Target, a blue light sensor protein from Chlorobiales: MGLYRLVYYSVASDTLSLEDVKEISRKASLNNAKRAISGALLFCEGKFLQTLEGGIHEVNYTLSRIMQDPRHKDIKLLEFKRVAKRMFRGWDMSLVFFATAREFQAEYSKYSAVREFDPLAMEPESCIELLHELIEKSRRNPLTMSAA

Starting minibinder: MDYSKYLGISDFGTPEQRERLKQVLEQLLKEFPDIGKLYSGAEFRSPKDFKTFLENAEEILEDLRKERQ

Predicted structure:
Amino acid sequence: MGLYRLVYYSVASDTLSLEDVKEISRKASLNNAKRAISGALLFCEGKFLQTLEGGIHEVNYTLSRIMQDPRHKDIKLLEFKRVAKRMFRGWDMSLVFFATAREFQAEYSKYSAVREFDPLAMEPESCIELLHELIEKSRRNPLTMSAA
Amino acid sequence: MDYSKYLGISDFGTPEQRERLKQVLEQLLKEFPDIGKLYSGAEFRSPKDFKTFLENAEEILEDLRKERQ
């Protein structure tokens, strides 16, 4: 049984609040731990960018549930592949939240030609690296809005 | 199924590569429909991105078939 990673992008529903995003993250962390899934979730400018790592059936099951979630739409798969090792801490989901990409411009500008948060214009590997950088920054700076 | 409607397909793949992608996605939808549905939202930015995605999808189909045995 191999280890797999997927990366997807989606647009949050118009009515989604910050408290809704925090609750989504809390529930995802509990469910992911049960299925040995690791990953990261970024919410910014009304958009989600998420990565999931785990066994092929567990990742598929989790994403199929995510695809049915009415709290977002326009789901775009950026990458789904076999990997040699996890990049994110195992057994949980890390959340990062920013109102705009300007709040992480130093990290974001390495991968984007535009100021707007637009993961669809980024290479999938760049999305993964951005997520990893932001999660690590969030752990060093616990006053960010992301450490739920 | 005509995946050009669902994949946002661009001109990055060769005709042979596009046919391979169509075939692997049809097989994923037939044999592993939950996984096959994930691919309806695929987007590509370059010839390398398209080629990598295609090869990954072929590998995933093969891995799924082996695990089914």
């Amino acid at each position: 049984m191999g280890l797999y990673r997927l990366v997807y992008y989606s647009v949050a529903s118009d009515t989604l609040s910050l408290e809704d995003v925090k609750e989504i993250s809390r529930k995802a962390s509990l469910n992911n731990a049960k299925r040995a899934i690791s990953g990261a979730l970024l919410f910014c400018e009304g958009k989600f960018l998420q990565t999931l790592e785990g066994g092929i059936h567990e990742v598929n099951y989790t994403l199929s549930r995510i695809m049915q979630d009415p709290r977002h739409k326009d789901i775009k798969l950026l990458e789904f592949k076999r990997v040699a090792k996890r990049m994110f801490r195992g057994w949980d989901m890390s959340l990062v939240f920013f109102a705009t990409a300007r709040e992480f411009q130093a990290e974001y500008s390495k991968y984007s030609a535009v100021r707007e948060f637009d993961p669809l214009a980024m290479e999938p590997e760049s999305c993964i690296e951005l997520l990893h950088e932001l999660i690590e920054k969030s752990r060093r700076n616990p006053l960010t809005m992301s450490a739920a | 199924m005509d995946y050009s409607k669902y994949l946002g397909i661009s001109d990055f793949g060769t005709p042979e590569q596009r046919e391979r992608l169509k075939q692997v996605l049809e097989q994923l939808l037939k044999e592993f429909p939950d996984i096959g549905k994930l691919y309806s939202g695929a987007e590509f930015r370059s010839p390398k991105d398209f080629k990598t995605f295609l090869e990954n999808a072929e590998e995933i189909l093969e891995d799924l078939r082996k695990e089914r045995q």

All structures and binding effects described here are computed, and however plausible, they have not been measured.

## Variant 1

With lysine in place of Gln23 and alanine in place of Arg45, the binder is far less likely to bind, by the model. Gln23, in the first helix, has no steady target contact, while loop residue Arg45 rests against target Leu120. The variant yields no reliable pose, and neither replacement can be singled out. The starting design remains the parent sequence.

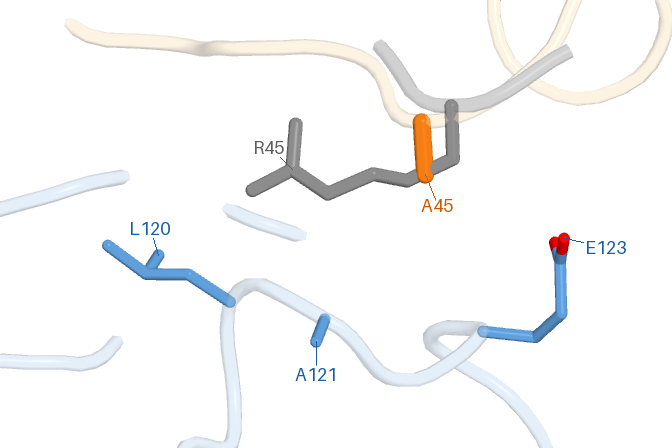
Alanine in place of Arg45, overlaid on the earlier pose near target Leu120, Ala121 and Glu123, with the old side chain gray, the new one orange and target residues blue. The close-ups each come from a single predicted structure, whose polar contacts are dashed; the description keeps to bonds found in a majority of the models.

## Variant 2

Isoleucine in place of Ala42, with alanine in place of Arg45, gives higher predicted affinity. Loop residue Ile42 packs against target Leu77, which alanine only grazed, while Ala45 gives up the packing on target Leu120. The pose shifts: binder Tyr39 gains a hydrogen bond to target Asn60, and binder Asp49 is no longer close to the like-charged target Glu123.

Both replacements enter the parent sequence, though their contributions cannot be separated. Ala45 is tolerated here, so the loss in variant 1 may involve Lys23 or the absence of Ile42.

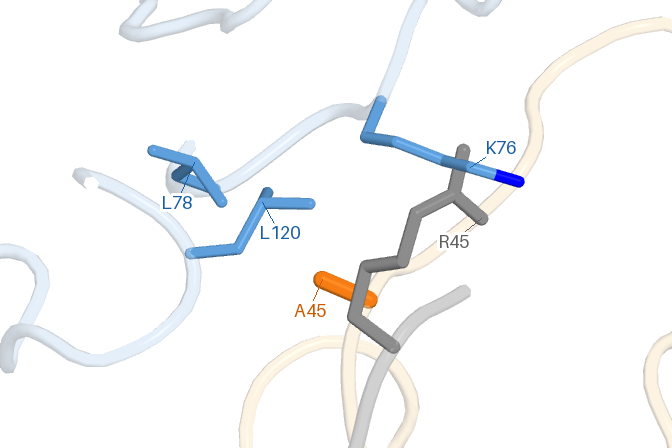
Alanine in place of Arg45 near target Lys76, Leu78 and Leu120, with the old binder overlaid on the new pose.

## Variant 3

A variant with leucine in place of Ala57 outperforms the parent sequence in silico. Neither side chain at this third-helix position steadily touches the target. Elsewhere, binder Ile42 gains target Leu63 and Met67, while binder Phe53 loses target Leu77 and Phe80. Leucine may alter the binder's internal packing, but the contacts do not explain the gain. Leu57 is carried forward.

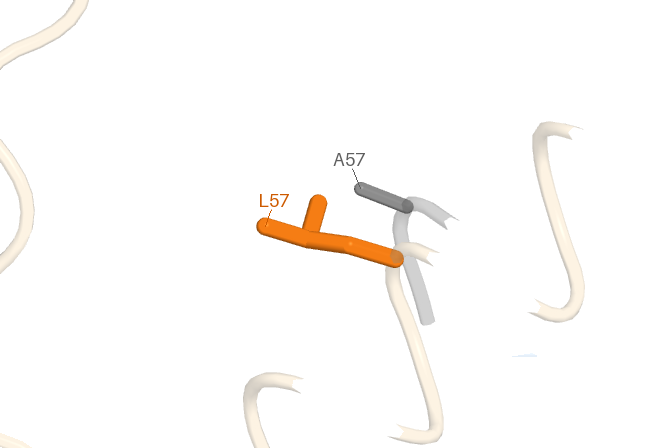
Leucine in place of Ala57, with no target residue close enough to draw.

## Variant 4

Serine in place of Asp49 improves predicted binding. Asp49, in the third helix, has no steady target contact, whereas serine hydrogen-bonds to the backbone of target Leu77 and Leu78 and packs against Leu78. A small, neutral hydroxyl plausibly suits this strand better than a carboxylate, which is costly to bury. Binder Lys48 also gains a salt bridge to target Glu125, and binder Phe53 regains target Phe80. Ser49 joins the parent sequence.

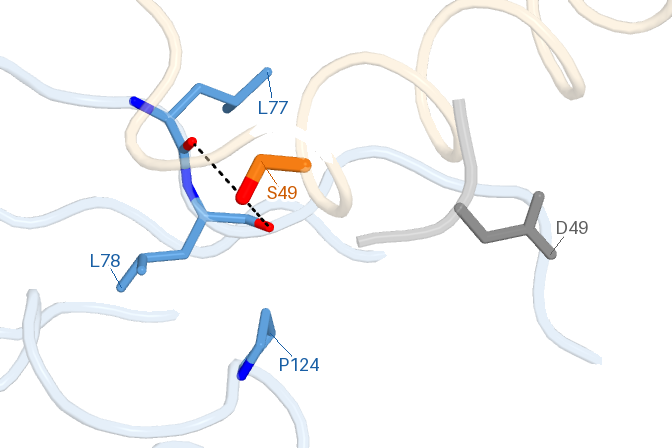
Serine in place of Asp49 near target Leu77, Leu78 and Pro124, with the old binder overlaid on the new pose.

## Variant 5

Tyrosine in place of Phe53 leaves predicted affinity about the same. Both rings pack from the third helix against target Leu77 and Phe80, and the added hydroxyl finds no hydrogen-bond partner on the target. The parent sequence keeps Phe53.

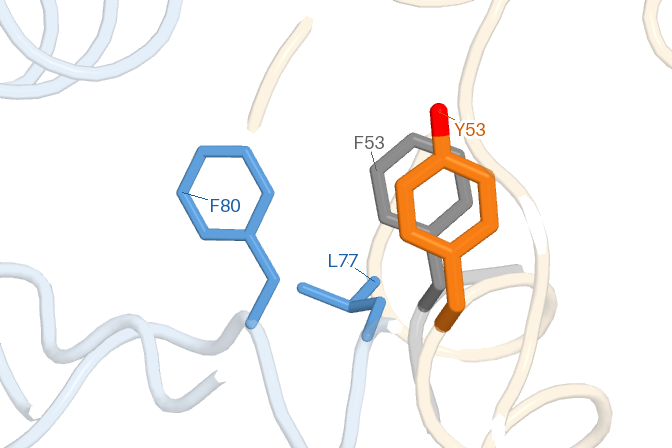
Tyrosine in place of Phe53 beside target Leu77 and Phe80.

## Variant 6

With methionine in place of Tyr39 and glutamine in place of Glu43, predicted binding is sharply reduced. In the second helix, Met39 still touches target Phe80 but loses tyrosine's packing and hydrogen bond with target Asn60. In the loop, Gln43 keeps the backbone hydrogen bond to target Leu77 but trades the salt bridge with target Lys76 for a hydrogen bond. Either loss could matter, and neither replacement is kept.

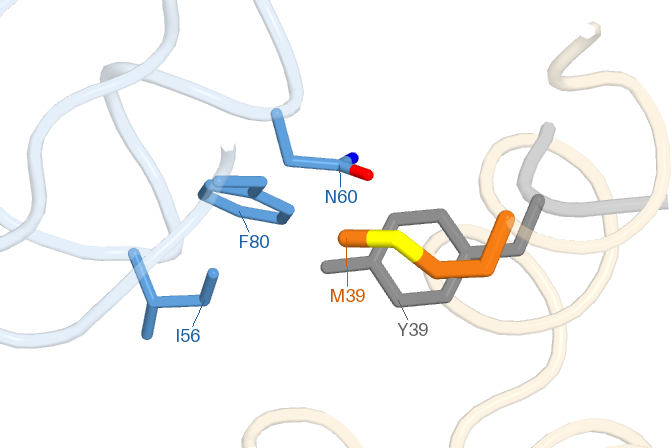
Methionine in place of Tyr39 near target Ile56, Asn60 and Phe80.

## Variant 7

Glutamine in place of Glu59, together with alanine in place of Ile60, performs on a par with the parent sequence in silico. In the third helix, Gln59 touches target Arg82 without the former salt bridge, and Ala60 loses target Ile56 while retaining Tyr4 and Phe80. New contacts between binder Asn56 and target Phe80 may compensate. The pair is not adopted.

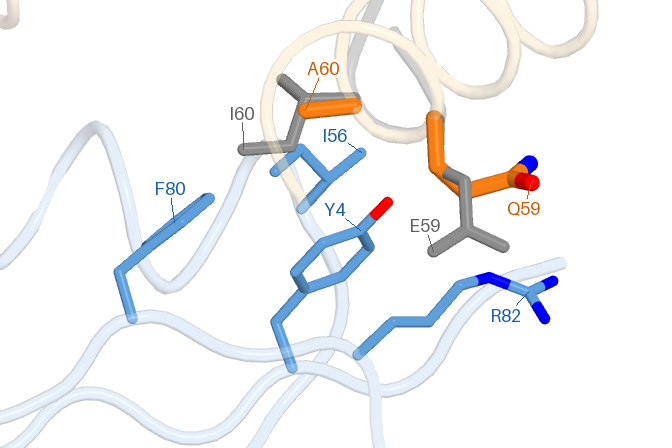
Alanine in place of Ile60 and glutamine in place of Glu59, with target Tyr4, Ile56, Phe80 and Arg82.

## Variant 8

Predicted binding is essentially unchanged with aspartate in place of Glu59. The shorter acid touches target Arg82 without forming a salt bridge, and the backbone hydrogen bond to target Tyr4 persists. As in variant 7, this salt bridge appears dispensable. Glu59 stays.

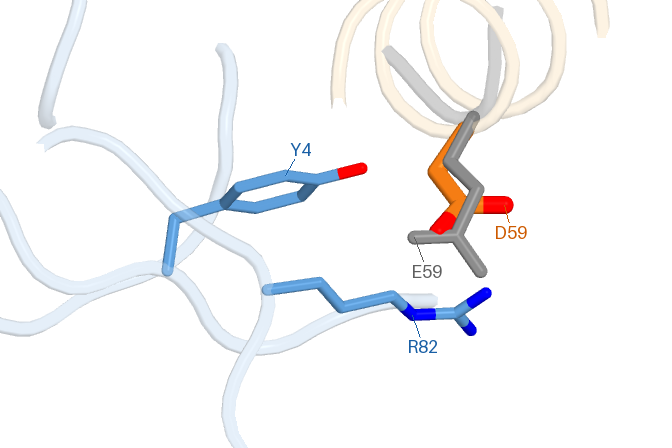
Aspartate in place of Glu59 near target Tyr4 and Arg82.

## Variant 9

Tyrosine in place of Ala45 and phenylalanine in place of Asp63 make the binder much less likely to bind, by the model. In the parent sequence, Ala45 lies against target Leu78 and forms a backbone hydrogen bond with Leu77. Asp63, in the third helix, hydrogen-bonds to target Tyr4 and forms a salt bridge with Arg82. No dependable pose emerges for the variant. Crowding at position 45 or lost polar bonds at position 63 could be responsible, and both replacements are discarded.

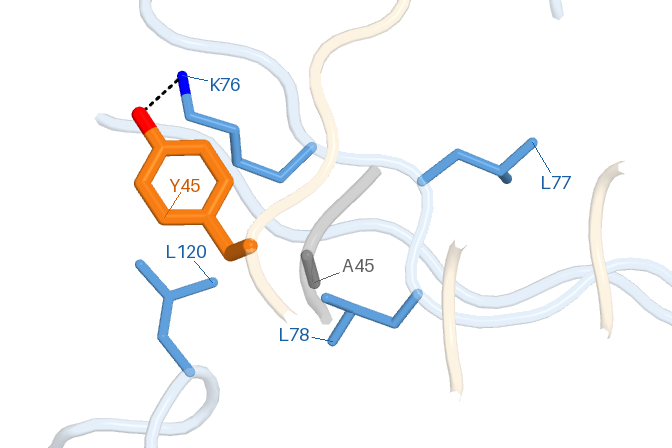
Tyrosine in place of Ala45 near target Lys76, Leu77, Leu78 and Leu120.

## Variant 10

With alanine in place of Ile9 and valine in place of Gly36, predicted affinity holds level. Neither position, one in a loop and the other in the second helix, steadily contacts the target before or after. The parent sequence is retained.

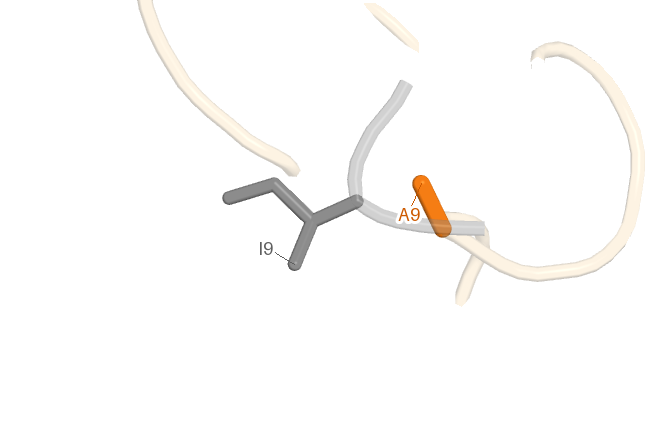
Alanine in place of Ile9, with the old binder overlaid on the new pose and no target residue close enough to draw.

## Variant 11

Phenylalanine in place of Tyr3 makes no appreciable difference to predicted binding. This loop position has no steady target contact with or without the hydroxyl. Tyr3 is kept.

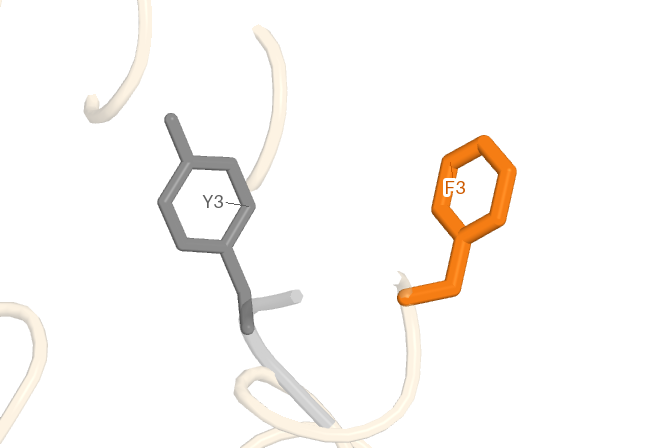
Phenylalanine in place of Tyr3, with the old binder overlaid on the new pose and no target residue near enough to show.

## Variant 12

A binder with serine in place of Thr52 is about as likely to bind as the parent sequence, by the model. Removing the methyl group costs this third-helix residue its packing against target Lys81, which apparently contributes little. Thr52 remains.

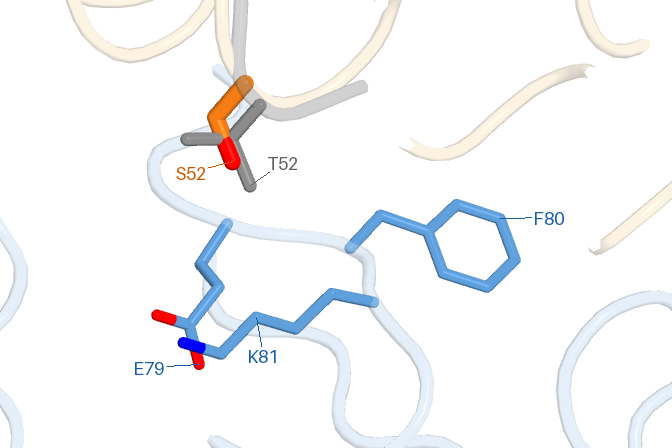
Serine in place of Thr52 near target Glu79, Phe80 and Lys81.

## Variant 13

Methionine in place of Leu38 gives similar predicted affinity. From the second helix, both residues pack against Asn60, Leu63 and Ser64 on a target helix. Methionine also reaches target Met67, without evident benefit, so the parent sequence keeps Leu38.

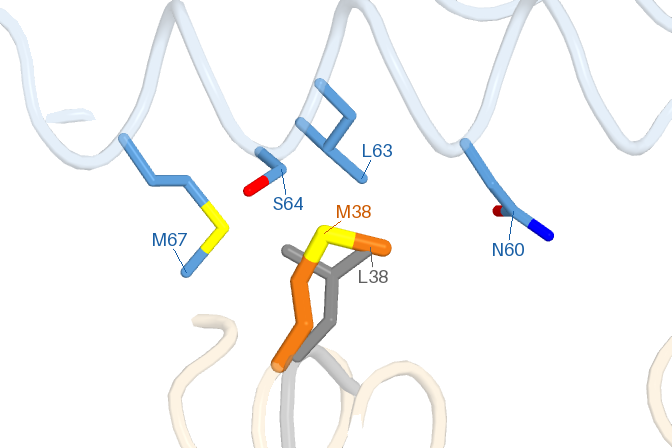
Methionine in place of Leu38 against target Asn60, Leu63, Ser64 and Met67.

## Variant 14

Glutamate in place of Asp63 matches the parent sequence in silico. The longer acid keeps the hydrogen bond to target Tyr4, adds one to the backbone of target Gly2 and touches target Met1 and Ile56, but loses the salt bridge with target Arg82. These changes may offset one another. Asp63 is retained.

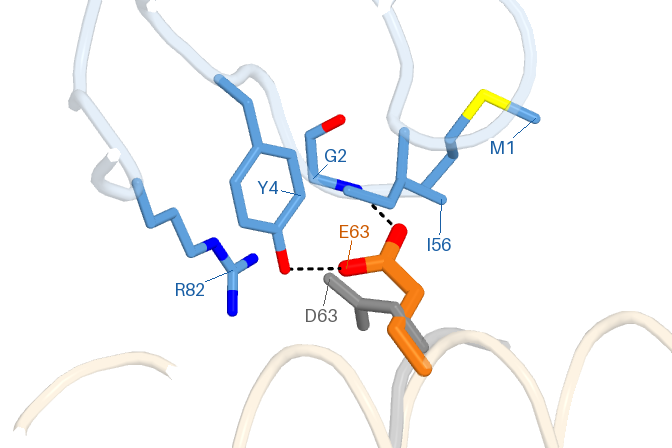
Glutamate in place of Asp63 among target Met1, Gly2, Tyr4, Ile56 and Arg82.

## Variant 15

With tryptophan in place of Phe44 and methionine in place of Phe53, predicted affinity is lower. Loop residue Trp44 keeps target Leu77 and adds Phe80, but Met53 loses both. Binder Ser49 also loses its hydrogen bonds to the target backbone. The larger ring may displace the third helix, or methionine may fill the site poorly. Neither replacement is carried forward.

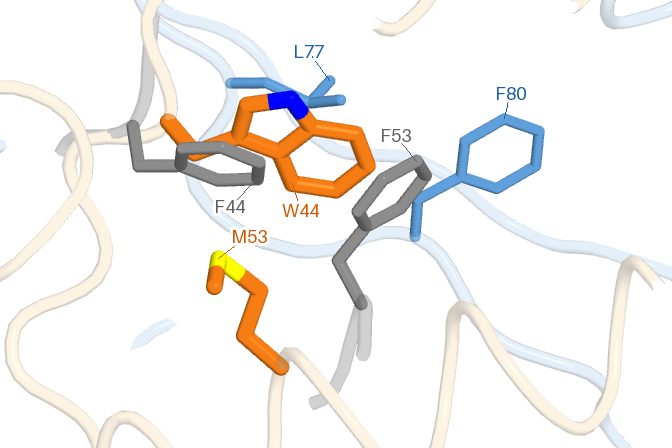
Tryptophan in place of Phe44 and methionine in place of Phe53, with target Leu77 and Phe80.

## Variant 16

A variant with phenylalanine in place of Tyr39 and glutamine in place of Glu43 underperforms in silico. Phe39 preserves the packing against target Asn60 and Phe80 but cannot hydrogen-bond to Asn60, and Gln43 again lacks the salt bridge to target Lys76. The loss is milder than in variant 6, which differs only in having Met39, suggesting that the aromatic ring helps. The costs of losing the hydroxyl and the charge remain unseparated, and the parent sequence stands.

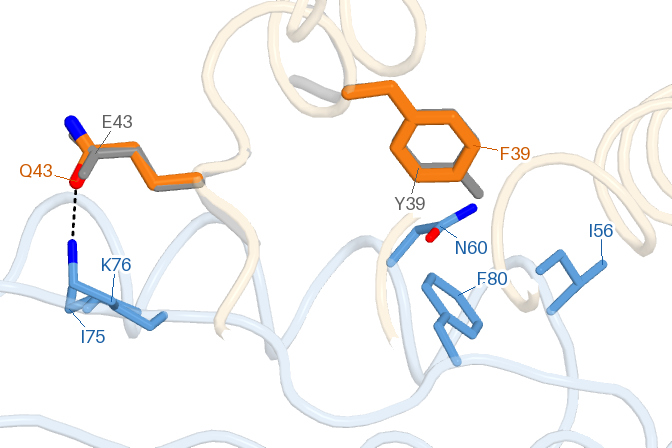
Phenylalanine in place of Tyr39 and glutamine in place of Glu43, with target Ile56, Asn60, Ile75, Lys76 and Phe80.

## Final design

The best design is variant 4, which carries Ile42, Ala45, Ser49 and Leu57. It has a confidently modelled interface and far higher predicted affinity than the starting design.

Final sequence: MDYSKYLGISDFGTPEQRERLKQVLEQLLKEFPDIGKLYSGIEFASPKSFKTFLENLEEILEDLRKERQ

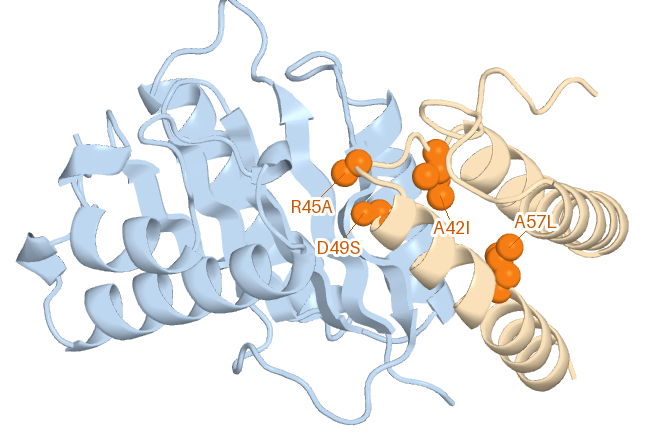
The final complex, with the target pale blue, the binder pale orange and side chains that differ from the start as orange spheres.

## What the predictions favor

The predictions favor a binder that follows the target strand from Lys76 to Arg82. Binder Glu43 and Ala45 pair with the backbone of target Leu77, and a small hydroxyl at binder position 49 does better than an acid. Hydrophobic binder residues Ile42, Phe44 and Phe53 cover target Leu77, with Phe53 also reaching Phe80, where tyrosine serves equally well. Leucine is preferred to alanine at binder position 57, despite lacking steady target contact.

The target helix takes leucine or methionine at binder position 38, with Tyr39 hydrogen-bonded to target Asn60. Either acid at binder position 63 suits target Tyr4, while binder positions 52, 59 and 60 tolerate the smaller or neutral residues tried.

The changes to avoid were all tested in pairs: replacing binder Tyr39 while neutralizing Glu43, placing aromatic rings at both 45 and 63, combining Trp44 with Met53, and combining Lys23 with Ala45 in the starting design.